Mutating a nanobody against a DUF4258 protein

The target is a DUF4258 domain-containing protein from cyanobacteria (Cyanophyceae).

Target sequence: MNQQPDYQVEKTALIKELSLLGIKHTPEKIVRIARQPDGKIVFLEEGNTEAGLQHILENHFDQFTDVGIEPHQIPDAVIAAVTQGRIVGYQGRKKTRLIYEVSFNSKIHYIAVTISNNGYIVGANPRTSP

Starting nanobody: EVQLVESGGGVVQPGRSLRLSCAASGFPIMLFSMHWVRQAPGKGLEWIGNIRVLRKTDYNPSLKSLVTISRDDSTNTLYLQMNSLRAEDTAIYYCARSPSGRSVGNLGAFDSWGKGTLVTVSS

Structure prediction before any mutation:
């Protein structure tokens, strides 16, 4: 829904950059793609039961809805978290899932996100606190 | 641009089966509750059923044994399988989407509709 002409140009350029960098991806399955402030490209694919949007939906769709994020908004919320959010903590023993504080739908959200080394968004879950 | 395009309609004999397709573009159908609705000549809209974000299906109780809704996320396509067709199943069949992942058959909650495909059940 939030795709505008400028985003479509940026998405196409970022996908081309992923290809030039040799980063494994499925262009037609990319739901959202963006650049983090440090220059790293992050992307959310439709995925499968183990990673990506399908995995997020299967495990956390109710939790997102409970905090006011409908399923169709999840891609934008996750991208907003990892591009505009402030890191306020982490989840997991290896500290690989960072917790982002971000304003979305005029409300402060805490969204934990795991991003692979190559920028693939593996999973995400909302939290009620840092 | 959000678009929904139904296909697979036509003339079919009573007792036969028919599968309708709804090609979605501009959005991933896996993020929405997708619905089938029909309108018989001279009648109002009748909700057939839906498939939710996690593929749970709900059906109009009067049609439940006759229809199956499925989707293919890889081709972004929604399907309606209809069996044992009867003359009263003659209608224009529409697909529609709902922005709520938990929505039920409230026709007023749909934010996008296809143009429909005509199914005529006749000898």
């Amino acid at each position: 829904m939030n795709q505008q002409p400028d985003y479509q140009v940026e998405k196409t350029a970022l996908i081309k950059e992923l290809s030039l960098l040799g980063i494994k991806h499925t262009p037609e399955k990319i739901v959202r793609i963006a650049r983090q402030p440090d220059g790293k490209i992050v992307f959310l694919e439709e995925g499968n039961t183990e990673a990506g949007l399908q995995h997020i939906l299967e495990n956390h769709f109710d939790q997102f809805t409970d905090v006011g994020i409908e399923p169709h908004q999840i891609p934008d919320a996750v991208i907003a978290a990892v591009t505009q959010g402030r890191i306020v903590g982490y989840q997991g023993r290896k500290k690989t899932r960072l917790i982002y504080e971000v304003s979305f739908n005029s409300k402060i959200h805490y969204i934990a996100v795991t991003i692979s080394n190559n920028g693939y968004i593996v999973g995400a879950n909302p939290r009620t606190s840092p | 641009e959000v678009q929904l395009v139904e296909s697979g309609g036509g003339v079919v004999q009573p007792g036969r089966s028919l599968r309708l397709s709804c090609a979605a573009s501009g959005f991933p159908i896996m993020l929405f509750s997708m619905h089938w609705v029909r309108q018989a000549p001279g009648k109002g809209l009748e909700w057939i059923g839906n498939i939710r974000v996690l593929r749970k299906t709900d059906y109009n109780p009067s049609l439940k044994s006759l229809v199956t809704i499925s989707r293919d996320d890889s081709t972004n396509t929604l399907y309606l399988q209809m069996n044992s067709l009867r003359a009263e199943d003659t209608a224009i069949y529409y697909c529609a989407r709902s922005p709520s992942g938990r929505s039920v058959g409230n026709l007023g909650a749909f934010d996008s509709w296809g143009k429909g495909t005509l199914v005529t059940v006749s000898s």

The target site is mostly helical, mixing nonpolar residues such as L53, L57, F61 and P71 with H72 and several acidic side chains. Numbering runs sequentially along each chain, without an antibody scheme. All structures and binding changes here come from computation rather than experiment.

What does L to F at position 31 do in CDR1, where leucine touches target L53, L57, H72 and P75? Prediction: computed binding goes down sharply from the starting design. No reliable pose emerges, perhaps because the ring is too bulky.

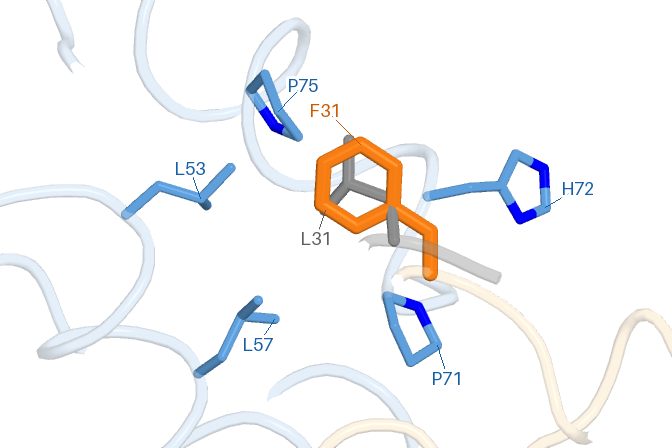
L to F at position 31, with the old side chain gray, the new one orange, and target L53, L57, P71, H72 and P75 blue. The close-ups each come from a single predicted structure, whose polar contacts are dashed; the discussion ignores those that don't recur across predictions.

How about V to Q at position 53, a CDR2 residue resting on target L57 and P71? Prediction: predicted affinity falls. Glutamine trades L57 for target F61, and its polar amide probably suits this greasy patch poorly.

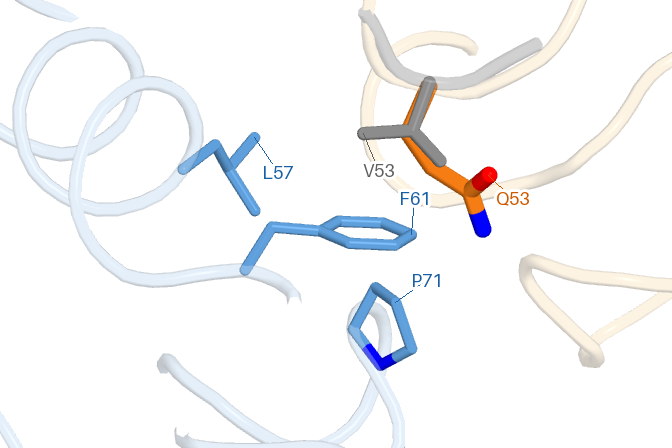
V to Q at position 53, beside target L57, F61 and P71.

What if M to K at position 30 comes with S to H at position 100? The CDR1 methionine lies against target E46, L53 and Q54, while the CDR3 serine grazes target E70. Prediction: predicted affinity rises, and this design becomes the current lead. Binder K30 forms a salt bridge with E46, while H100 still only grazes E70. Binder G101 and R102 gain hydrogen bonds, though L31 loses some packing. The charge pair is a plausible cause, but neither mutation is tested alone.

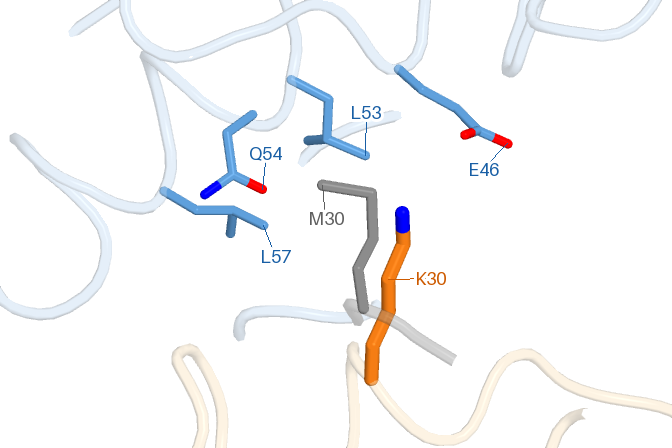
M to K at position 30, beside target E46, L53, Q54 and L57.

What follows from L to V at position 54 in CDR2, where leucine meets target L57, E58 and F61? Prediction: predicted affinity decreases greatly. Valine keeps only F61, and seems too short to span the patch.

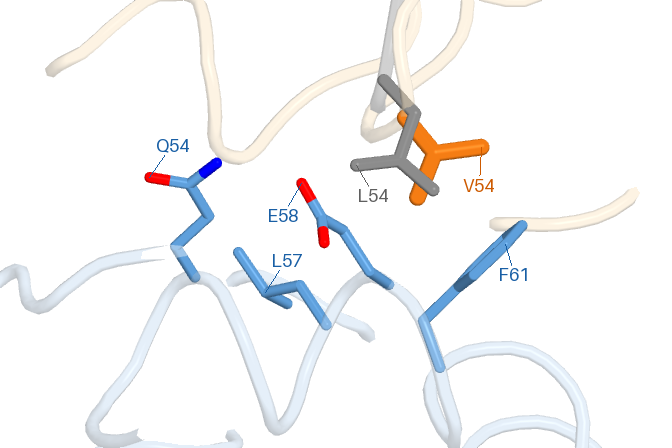
L to V at position 54, near target Q54, L57, E58 and F61.

And G to S at position 101 in CDR3, whose backbone hydrogen-bonds to target E70? Prediction: computed binding goes up markedly, making this the current lead. Serine keeps that bond, adds another to E70 and nestles against target P71. Binder L31 and P99 gain contacts with target H72, as does binder K56 with target F61, suggesting that the small hydroxyl side chain helps seat the whole interface.

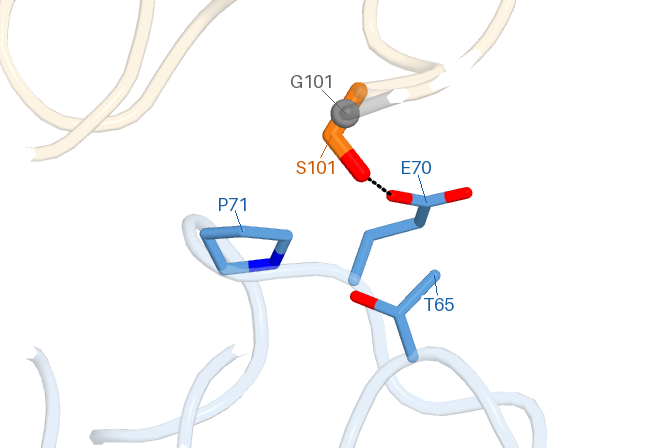
G to S at position 101, with target T65, E70 and P71.

What about R to H at position 102? This CDR3 arginine forms salt bridges with target D62 and D66, hydrogen-bonds to the D62 backbone and leans on T65. Prediction: the mutation is predicted to destabilize the complex. Histidine merely brushes T65, probably lacking the length and charge to engage the aspartates.

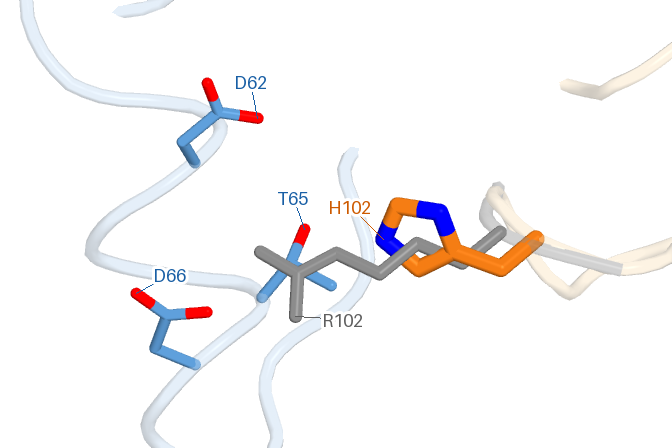
R to H at position 102, with target D62, T65 and D66.

How does S to N at position 33 fare alongside S to I at position 101? The first serine, in CDR1, has no consistent target partner, and the second engages target E70 and P71. Prediction: predicted affinity falls steeply. Binder N33 finds no partner either. Isoleucine touches target F61 and P71 but keeps only the backbone bond to E70. The missing hydroxyl may matter, though the two effects cannot be separated.

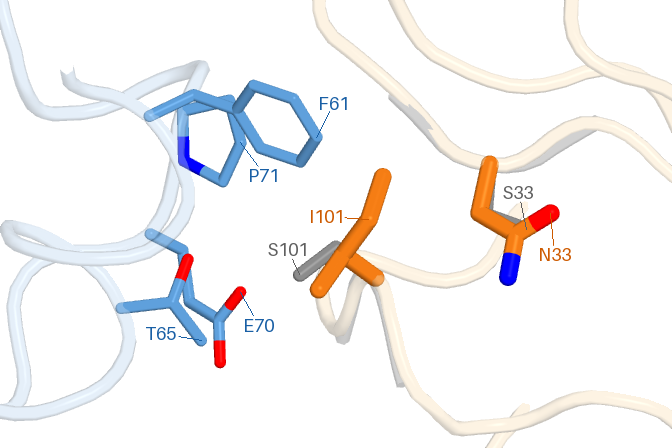
S to I at position 101 and S to N at position 33, with target F61, T65, E70 and P71.

What happens with F to S at position 32, where the CDR1 ring sits against target H72? Prediction: computed binding goes far down. Serine scarcely reaches the histidine, so lost ring packing is the likely cost.

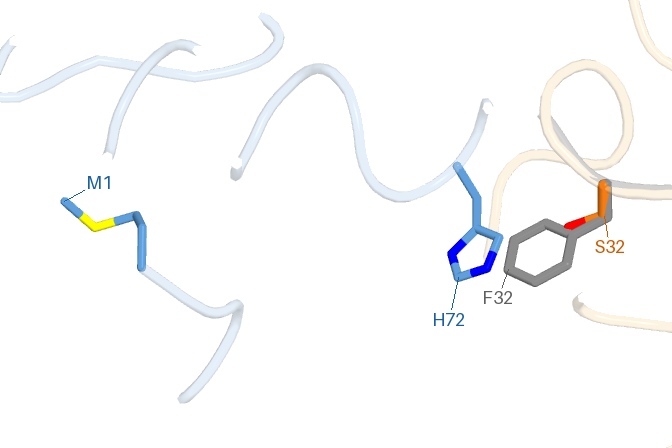
F to S at position 32, near target M1 and H72.

What of K to S at position 30 plus L to V at position 54? The lysine pairs with target E46, and the leucine covers target L57, E58 and F61. Prediction: together they are predicted to destabilize the complex severely. Serine makes no lasting contact, and valine again retains only F61. Valine alone was already very costly, so the salt bridge's worth remains unclear.

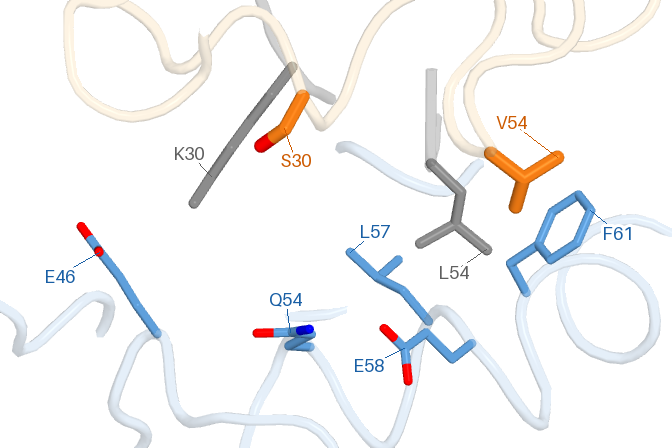
L to V at position 54 and K to S at position 30, with target E46, Q54, L57, E58 and F61.

How does R to K at position 102 play out, given arginine's contacts with target D62, T65 and D66? Prediction: predicted affinity decreases. Lysine holds just the D66 salt bridge, which suggests that charge alone cannot replace arginine's broad, hydrogen-bonding tip.

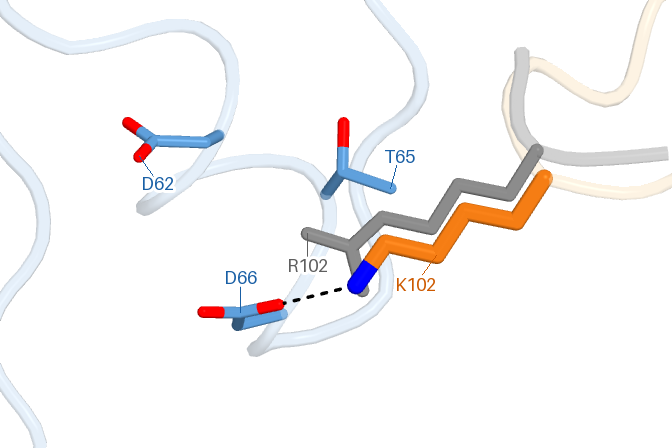
R to K at position 102, beside target D62, T65 and D66.

And R to F at position 102, starting from those same contacts? Prediction: predicted affinity falls a long way. The ring rests on target T65, but with no charge or hydrogen-bond donor it presumably offers the aspartates nothing.

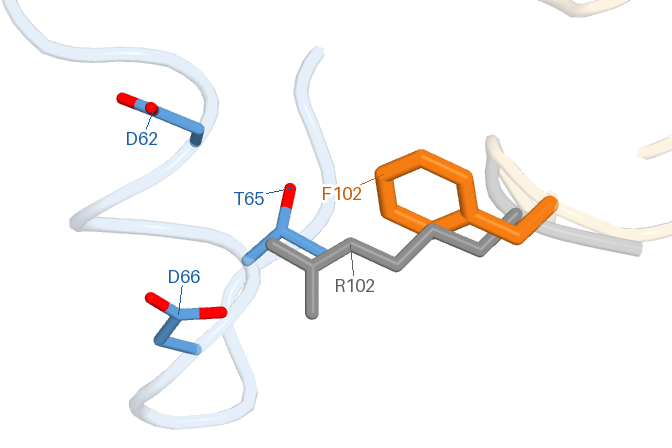
R to F at position 102, near target D62, T65 and D66.

What does F to W at position 32 do, where phenylalanine contacts target H72? Prediction: predicted affinity increases, and the design becomes the current lead. Tryptophan has the same partner, so the contacts alone don't explain the gain, though a wider ring may cover the histidine better.

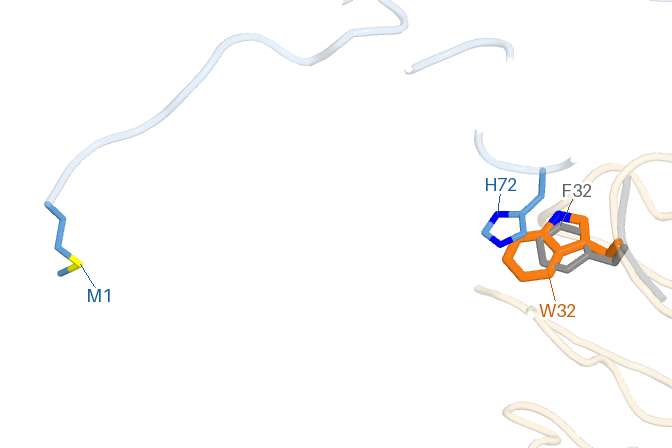
F to W at position 32, with target M1 and H72.

How about V to F at position 53, where valine now touches target L57, F61 and P71? Prediction: computed binding goes down heavily. Phenylalanine loses P71, binder K30 loses its salt bridge, and binder L31 and L54 shed some packing. The larger side chain may push its neighbors out of place.

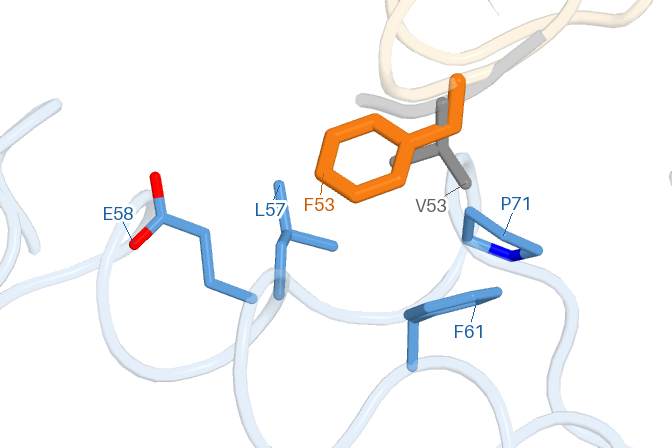
V to F at position 53, beside target L57, E58, F61 and P71.

What comes of L to Q at position 54, replacing the leucine on target L57, E58 and F61? Prediction: predicted affinity decreases sharply. Glutamine reaches E58 and F61, but both it and binder V53 let go of L57. Length without a nonpolar tip is apparently insufficient.

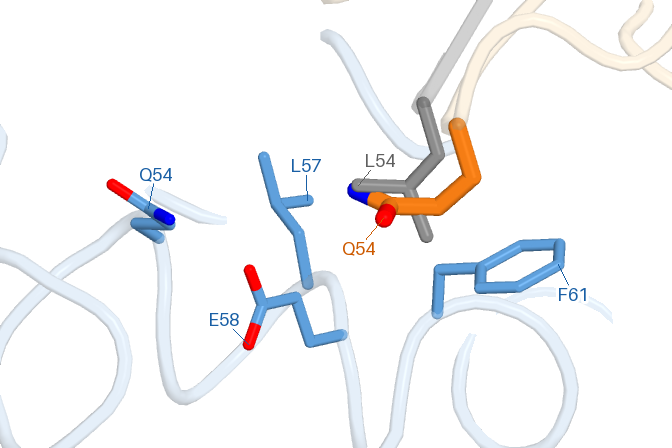
L to Q at position 54, with target Q54, L57, E58 and F61.

And L to T at position 54, on that same patch? Prediction: this is predicted to destabilize the complex greatly. Threonine touches only target F61, which binder V53 and K56 no longer meet. Shaped like valine, it probably shares valine's short reach.

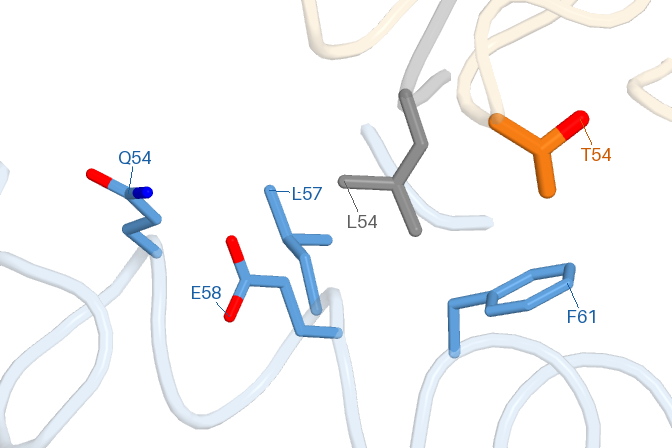
L to T at position 54, near target Q54, L57, E58 and F61.

What if W to L at position 32 accompanies S to L at position 101? Tryptophan lies on target H72, and serine holds target E70 and P71. Prediction: computed binding goes down steeply. The nanobody cannot be placed with confidence, so its contacts are unknown. Losing the ring, the hydroxyl or both could be responsible.

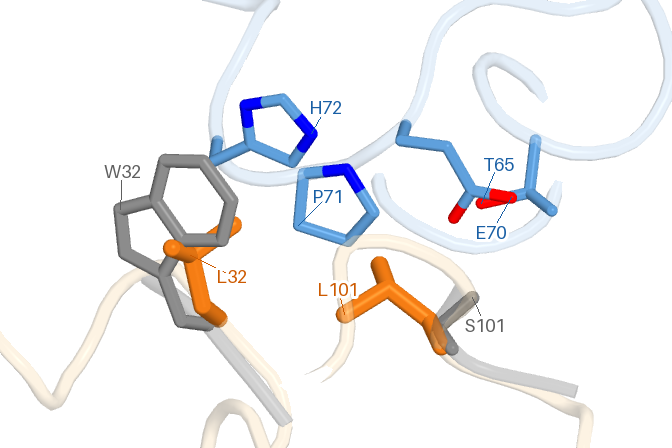
S to L at position 101 and W to L at position 32, laid onto the earlier design's pose, with target T65, E70, P71 and H72.

The best design carries M to K at position 30, F to W at position 32, S to H at position 100 and G to S at position 101. Its predicted affinity is far above the starting nanobody's, and its interface is modelled with confidence.

Final sequence: EVQLVESGGGVVQPGRSLRLSCAASGFPIKLWSMHWVRQAPGKGLEWIGNIRVLRKTDYNPSLKSLVTISRDDSTNTLYLQMNSLRAEDTAIYYCARSPHSRSVGNLGAFDSWGKGTLVTVSS

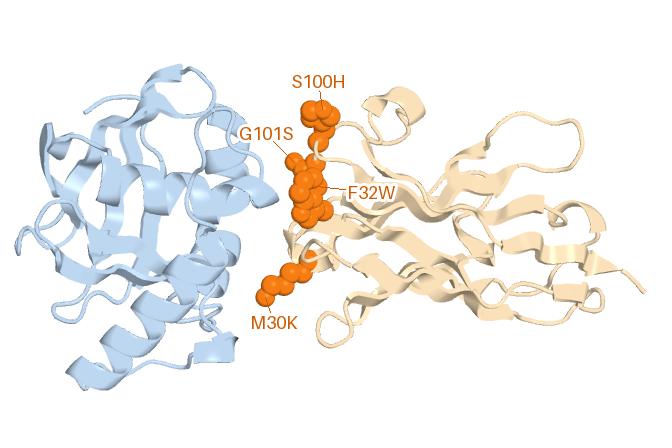
The final complex, with the target pale blue, the binder pale orange and the mutated side chains as orange spheres.

The predictions favor a nonpolar core of binder L31, V53 and L54 over target L53, L57, F61 and P71. Fit seems to matter as much as greasiness: they disfavor phenylalanine at binder positions 31 and 53, glutamine at 53 and 54, and short branched side chains at 54.

Around that core, they favor a large aromatic at position 32 against target H72, a serine at 101 bonding to target E70, and an arginine at 102 bridging target D62 and D66. Lysine at 30 opposite target E46 also looks useful, and bulky nonpolar residues at 101 look harmful, though both readings rest on paired mutations. The clearer things to avoid, as modelled, are shrinking the ring at 32 to serine and giving up the arginine at 102, even for lysine.